# Editing a minibinder against a DUF4333 protein

The target is a DUF4333 domain-containing protein from Mycobacteriaceae.

Target sequence: MMRVRVGAAVLMGLVALSPAACSSKTTVKSDDAAKQVVKLVSDQNKFTPTDVKCPSDVEATKGAQFDCHFTGPRKVQYVAHMKIVKVDGERITCDIKVEKAP

Starting binder sequence: SFEARDKQYDGILMLMFMLDFLDELEKQGFDKEKIERIKKVIREVMKEIREKRLEGLSEDDLLDMILKRARENGVSLSEVYFIFKKFIESLRSQ

Folding the sequences together gives this model.
């Protein structure tokens, strides 16, 4: 137990988390999010949505949630629920769930 | 760059589109009782996919699941197969 102080002091001084990297603001570009919805929907080459709408200027933070909308086959309205699960610099990783819009 | 990690049940979206196709067939005057029985089969397949968290299902995998449930529900396998193929063709014409 006596050695905890040495480890803490060194870690505090040498574990320089890069504040600049942590302070960088990254926003989700709506066009990029829309392209991922297009890719998800068209992966099987059966249908390609042409009017995917995502919100602009969503802060890219882990846990952020936002909705994209698109028109499916037979003009049925759908929503893609987007959830950001990882932000690594400018690389944003998300989960996408699709359901019929009310 | 923006990249999807989890592609939330690939088969579910196709089956949602198939339910919409079946609704259209009913509006066009196809046998309502038959359409509703097929819709029940499709919803049961969707439930199985969700409960078992099945991923990476191909079109053939979906068809196999649909035909298995159709057999269990006493629905014509040849008609389900034909309607499924018509549905797939209809998607390409969108």
């Amino acid at each position: 137990m006596m050695r905890v102080r040495v480890g803490a002091a060194v870690l505090m001084g040498l574990v320089a988390l890069s504040p600049a990297a942590c302070s960088s603001k990254t926003t989700v570009k709506s066009d990029d999010a829309a392209k991922q919805v297009v890719k998800l929907v068209s992966d099987q080459n059966k249908f390609t949505p042409t009017d995917v709408k995502c919100p602009s200027d969503v802060e890219a933070t882990k846990g952020a949630q936002f909705d994209c909308h698109f028109t499916g086959p037979r003009k049925v309205q759908y929503v893609a629920h987007m959830k950001i699960v990882k932000v690594d610099g400018e690389r944003i990783t998300c989960d996408i769930k699709v359901e019929k819009a009310p | 760059s923006f990249e999807a990690r989890d592609k939330q049940y690939d088969g579910i979206l196709m089956l949602m589109f198939m339910l919409d196709f079946l609704d259209e067939l009913e509006k066009q005057g196809f046998d309502k009782e038959k359409i509703e029985r097929i819709k029940k089969v499709i919803r049961e397949v969707m439930k199985e996919i969700r409960e078992k968290r099945l991923e990476g299902l191909s079109e053939d995998d979906l068809l196999d699941m649909i035909l298995k449930r159709a057999r269990e529900n006493g629905v014509s396998l040849s008609e389900v197969y034909f309607i499924f193929k018509k549905f797939i063709e209809s998607l390409r014409s969108q």

All structures and binding effects here are model predictions, and experiments might show something different.

Trial 1. Problem: Phe2, on the binder's strand, nestles among target Val28, Asp32, Ala33, Gln36, Phe66, Met82, Ile92 and Cys94. What does F2K do? Solution: It ranks worse, so the start remains the running best. Lys2 finds no lasting partner, the binder shifts, and its Ser1 and Glu3 lose backbone hydrogen bonds to the target. A charged side chain probably suits this largely hydrophobic pocket poorly.

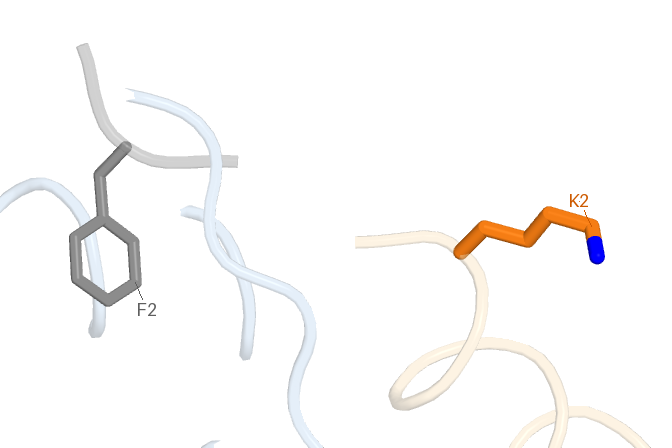
F2K, with the old side chain gray and the new one orange; target residues, blue in close-ups, are too distant to appear here. Only one of the repeated predictions is pictured each time, with dashes for its possible hydrogen bonds; the text goes by what most predictions agree on, which may be fewer bonds.

Trial 2. Problem: Binder Lys7, in the loop after the strand, rests against target Leu40. How does K7A fare? Solution: The edit is predicted to stabilize the complex and is carried forward. Ala7 touches target Asp95 and Lys97, and both it and binder Arg5 gain backbone hydrogen bonds to target Ile96. A small, neutral residue may let the strands pair further.

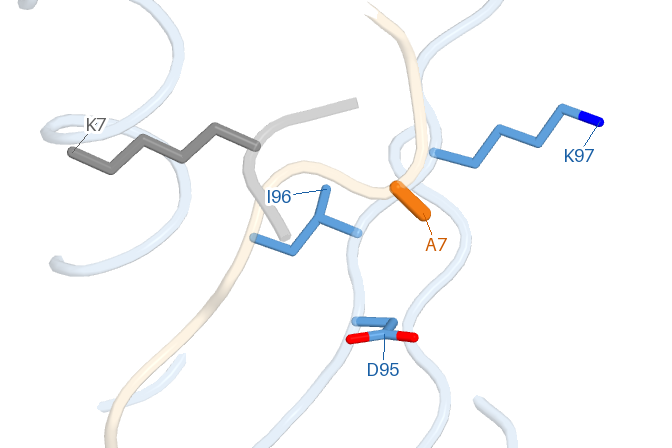
K7A beside target Asp95, Ile96 and Lys97.

Trial 3. Problem: Gln8, in the same binder loop, lies against target Lys97 and Val98 and hydrogen-bonds to the latter's backbone. What follows from Q8N? Solution: The ranking hardly moves, and Gln8 stays. The shorter Asn8 gives up packing against Val98 but keeps the hydrogen bond and the Lys97 contact, which may be enough.

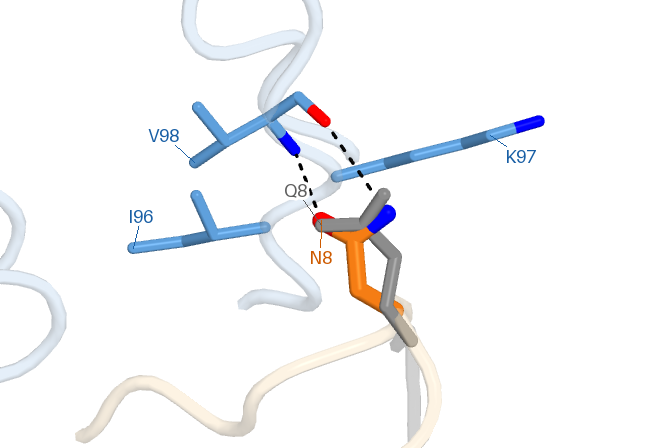
Q8N with target Ile96, Lys97 and Val98.

Trial 4. Problem: Binder loop residue Asp10 grazes target Gln44. Met14, in the binder's first helix, meets target Asn45 through packing and a backbone hydrogen bond, while Ile88, in its fourth, touches target Lys46. What do D10T, M14V and I88Q do together? Solution: They are strongly disfavored by the calculation. Thr10 has no steady partner, Val14 touches Gln44 instead of Asn45, and Gln88 only brushes Lys46. Binder Leu13 also loses target Asn45 and Tyr78, suggesting a less well seated first helix, though no single edit can be blamed.

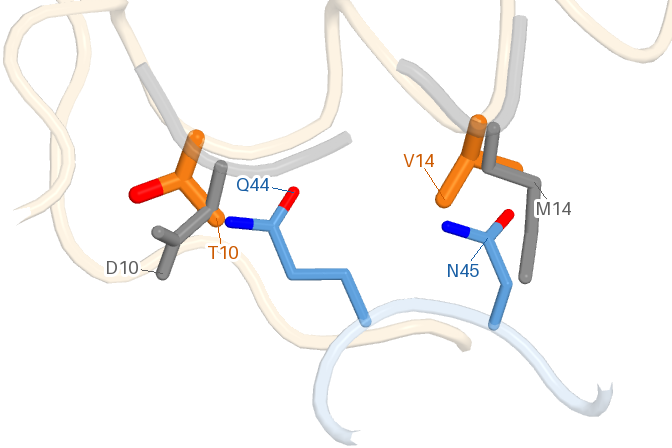
M14V and D10T near target Gln44 and Asn45.

Trial 5. Problem: Glu24, in the binder's first helix, only just reaches target Arg74. What happens with E24Y? Solution: This variant outperforms the running best in silico and replaces it. Tyr24 packs against Arg74, plausibly because a ring offers the arginine a broad surface that the glutamate does not.

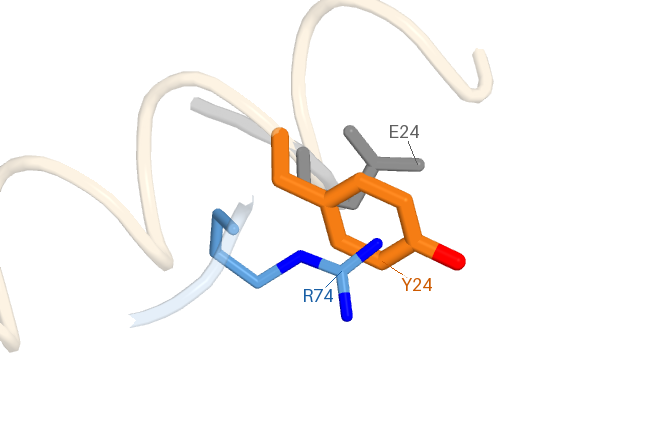
E24Y next to target Arg74.

Trial 6. Problem: Binder Glu3 pairs its backbone with target Ile92 and Cys94. Does E3A change the ranking? Solution: The calculation has no clear preference, so Glu3 remains. Ala3 makes the same hydrogen bonds, suggesting that this strand position works mainly through its backbone.

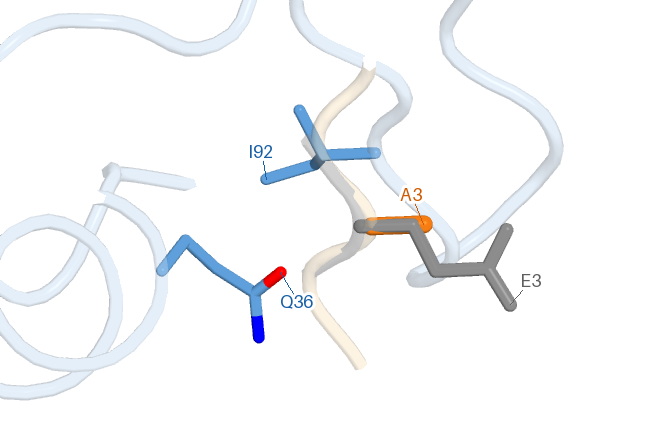
E3A with target Gln36 and Ile92.

Trial 7. Problem: Phe17, in the binder's first helix, sits among target Val41, Asn45, Phe47, Pro73 and Tyr78. What is the effect of F17L? Solution: It is predicted to impair binding severely and is dropped. The binder can no longer be placed reliably, so its new contacts are unknown. Leucine is hydrophobic too, which suggests that this pocket needs the size or flat shape of the ring.

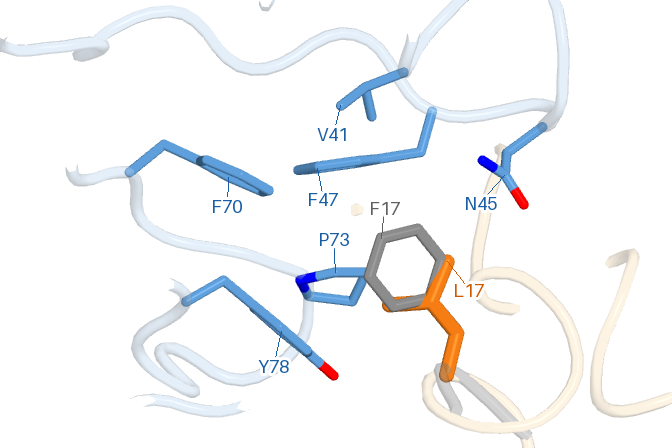
F17L amid target Val41, Asn45, Phe47, Phe70, Pro73 and Tyr78.

Trial 8. Problem: Binder Phe2 occupies its pocket, while Ile88 and Arg92 in the fourth helix touch target Lys46, the arginine bringing like charges close. How do F2Y, I88W and R92Q fare? Solution: The set ranks far worse. Trp88 and Gln92 still touch Lys46, but Tyr2 loses target Ala33, Met82 and Cys94, and binder Met14 leaves target Asn45. The pocket may tolerate a hydroxyl poorly, although the other edits could contribute.

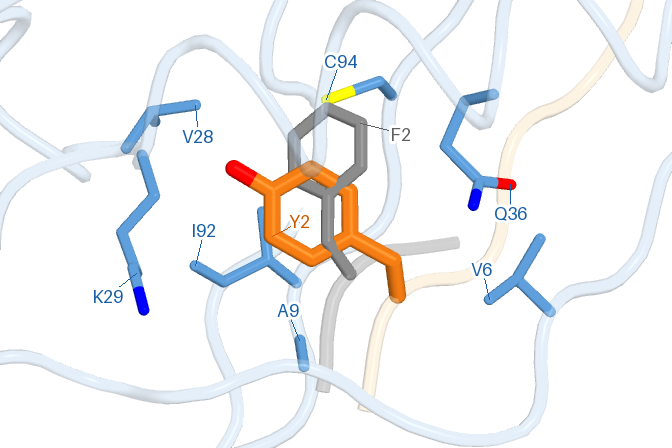
F2Y with nearby target residues, including Val28, Gln36, Ile92 and Cys94.

Trial 9. Problem: Binder Asp10 brushes target Gln44, while binder Ile35 and Ser90, in the second and fourth helices, have no steady hold on the target. What comes of D10N, I35V and S90D? Solution: The calculation favors the trio, and all three join the running best. Asp90 forms a salt bridge with target Arg74, Asn10 still only brushes Gln44, and Val35 has no target partner. Binder Glu59 and Ile88 let go of target Lys46. The new charge pair is the likeliest reason for the gain, but it is not tested alone.

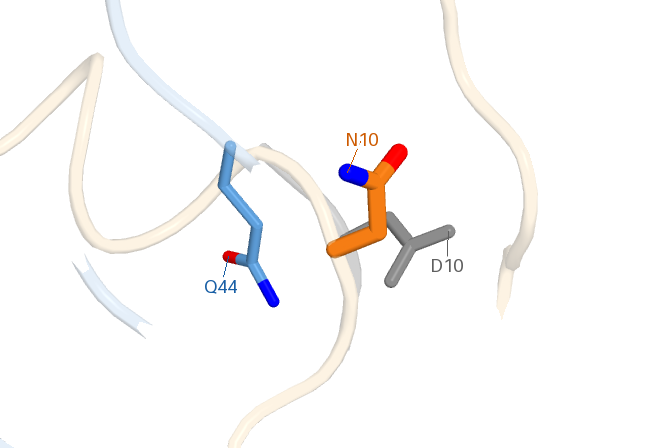
D10N beside target Gln44.

Trial 10. Problem: Binder Ser1 pairs with the backbone of target Glu90 and Ile92, and Gln8 holds target Lys97 and Val98. Asp20, in the binder's first helix, touches target Val76, hydrogen-bonds to Tyr78 and forms a salt bridge with Lys100. What about S1K, Q8R and D20M? Solution: Together they are predicted to destabilize the complex greatly. Lys1 pairs only with Ile92, Arg8 disengages, and binder Ala7 loses its bond to target Ile96. Met20 touches Val76 and Lys100 without either polar link. These scattered losses probably add up.

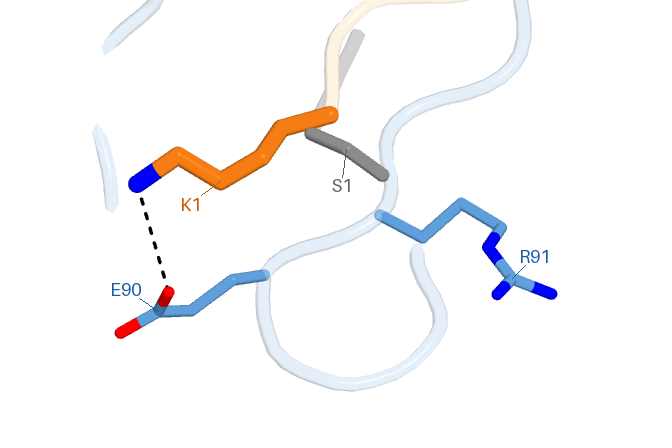
S1K near target Glu90 and Arg91.

Trial 11. Problem: Binder Phe2 fills its pocket, and Met16 in the first helix lies on target Tyr78 and Glu99. The binder's terminal Gln94 touches target Phe47 and Pro73 and hydrogen-bonds to the backbone of Arg74. What do F2G, M16F and Q94D bring? Solution: The variant underperforms badly in silico. Gly2 keeps only a backbone bond to target Gln36, Asp94 comes away, and the binder shifts, unpairing its Ser1. Phe16 adds target Val98, but the emptied pocket and loose tail likely outweigh that.

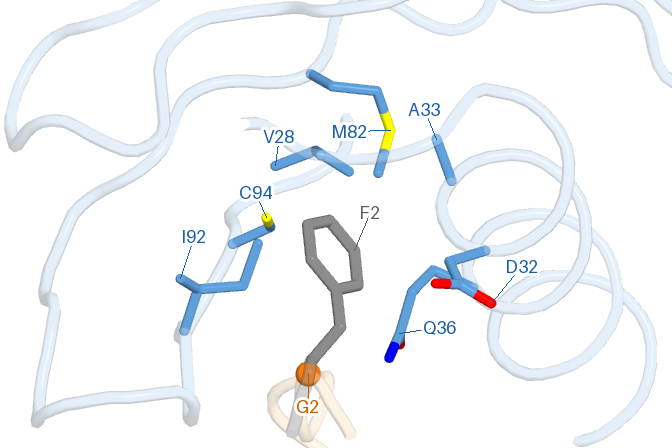
F2G among target Val28, Asp32, Ala33, Gln36, Met82, Ile92 and Cys94.

Trial 12. Problem: Binder Gln8 still contacts target Lys97 and Val98. How does Q8N behave in the present running best? Solution: It ranks about level and is not kept. Asn8 again retains the Lys97 contact and the hydrogen bond to the Val98 backbone, so either amide seems adequate.

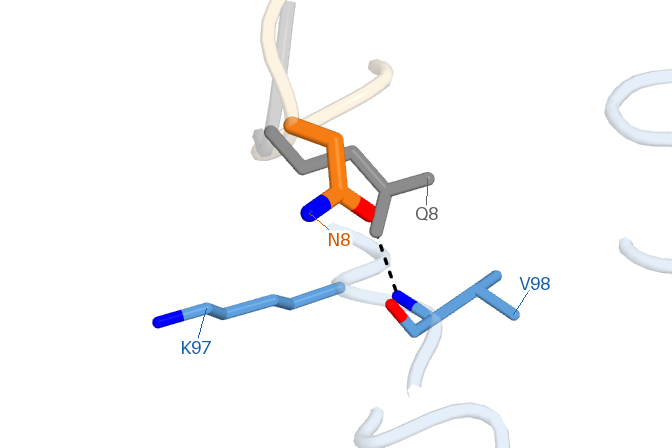
Q8N alongside target Lys97 and Val98.

Trial 13. Problem: Binder Phe2 sits by target Val28 and Ile92, while binder Phe17 and Gln94 both touch target Phe47 and Pro73. What results from F2T, F17H and Q94Y? Solution: The design ranks far worse, and no dependable bound arrangement emerges. Putting smaller, more polar residues in both pockets is a plausible cause, though the part played by Tyr94 is unknown.

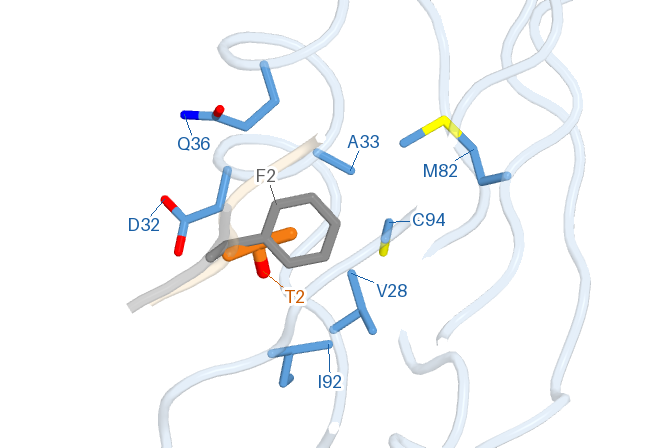
F2T with target residues including Val28, Gln36, Met82 and Ile92.

Trial 14. Problem: Binder Phe17 lies against target Phe47 and Tyr78, and binder Asp20 and Asp90 pair with target Lys100 and Arg74, respectively. How do F17M, D20F and D90Q perform? Solution: They are predicted to impair binding sharply, and the binder's position becomes too uncertain to read contacts. Flexible methionine may be a poor substitute for the ring, but the removal of both acids could matter as well.

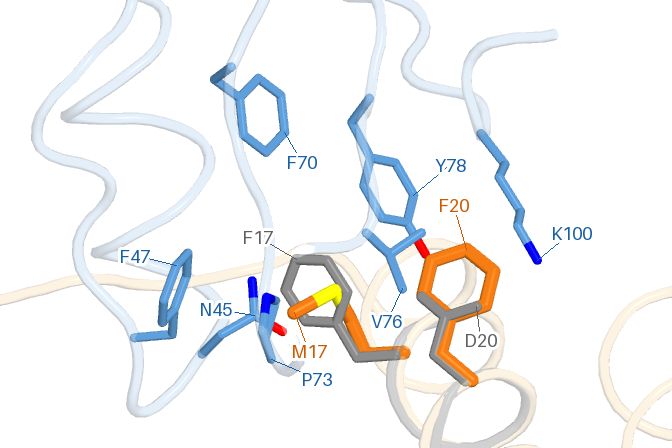
F17M and D20F, overlaid on the earlier design's pose, with target residues including Phe47, Pro73, Val76, Tyr78 and Lys100.

Trial 15. Problem: Besides their backbone pairing, binder Glu3 now forms a salt bridge with target Arg91 and binder Ala7 touches target Asp95. Leu13, in the binder's first helix, covers target Val41, Tyr78 and Val98. What do E3I, A7Y and L13K do? Solution: The calculation strongly disfavors them. The backbone bonds survive, but Ile3 merely rests on Arg91, Tyr7 trades Asp95 for target Lys97, and Lys13 loses Tyr78. Placing a charge against valines may be costly, though the edits cannot be separated.

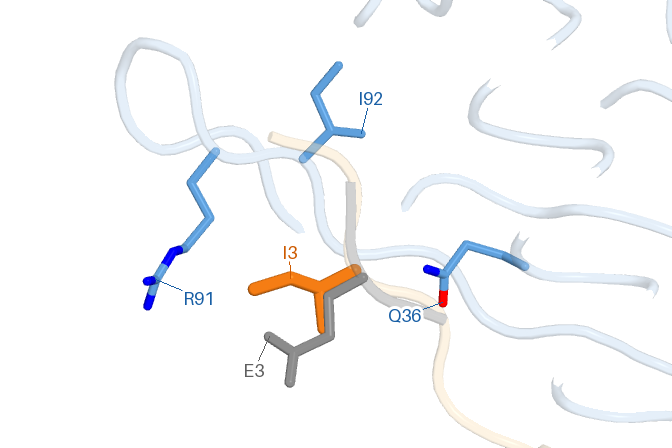
E3I by target Gln36, Arg91 and Ile92.

Trial 16. Problem: Asp6, on the binder's strand, touches target Leu40 and hydrogen-bonds to Gln44. Binder Tyr24 lies on target Arg74, and binder Gln94 meets target Phe47, Pro73 and Arg74. Where do D6N, Y24E and Q94S lead? Solution: They underperform by a wide margin in silico. Asn6 preserves its contacts and Glu24 gains a salt bridge with Arg74, but Ser94 reaches only Phe47, and binder Glu3 loses its bridge to target Arg91. The shorter terminal side chain and the loss of the tyrosine favored in trial 5 may both contribute.

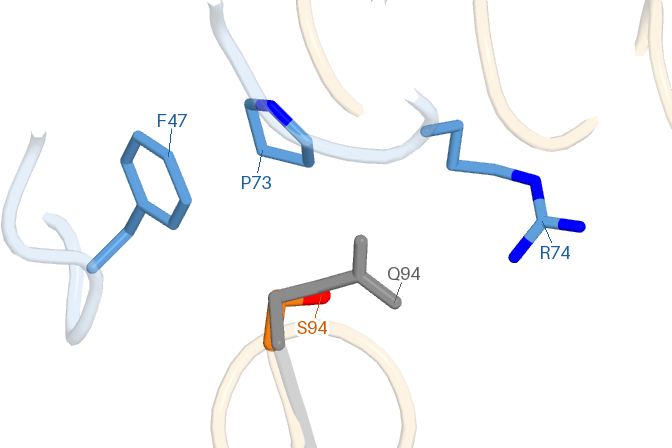
Q94S with target Phe47, Pro73 and Arg74.

The overall best is the design from trial 9. It carries K7A, D10N, E24Y, I35V and S90D, ranks far better than the start, and has a confidently predicted interface.

Final binder sequence: SFEARDAQYNGILMLMFMLDFLDYLEKQGFDKEKVERIKKVIREVMKEIREKRLEGLSEDDLLDMILKRARENGVSLSEVYFIFKKFIEDLRSQ

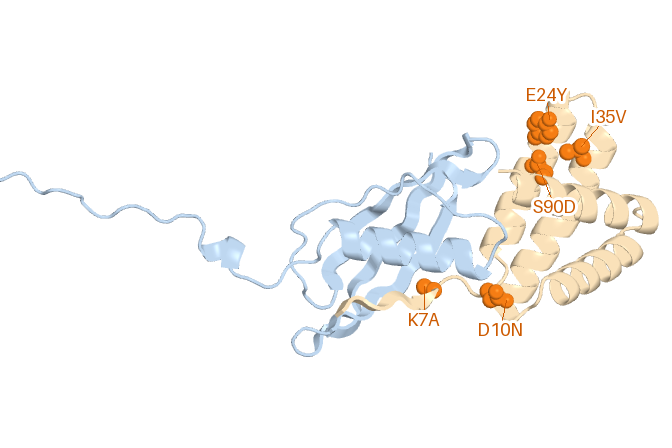
The final complex, with the target pale blue, the binder pale orange and the side chains that differ from the start as orange spheres.

For this target, the predictions favor a binder strand that pairs along target Glu90 to Ile96, supported by two phenylalanines. Binder Phe2 fills the pocket around target Val28, Met82 and Ile92, and binder Phe17 fills the one around target Val41, Phe47 and Tyr78. Every variant replacing either ranks worse, including the single edits F2K and F17L. Just past the strand, alanine is favored over lysine at binder position 7, and either amide serves at position 8. Target Arg74 appears best met by a tyrosine at binder position 24 and probably an aspartate at 90.

With less certainty, because the evidence comes from combined edits, the predictions favor keeping hydrophobic Leu13 and Met14, acidic Asp20 and the long amide of Gln94 on the binder. They disfavor shrinking either phenylalanine, putting charged or polar groups into the hydrophobic patches, and loosening the strand's backbone pairing.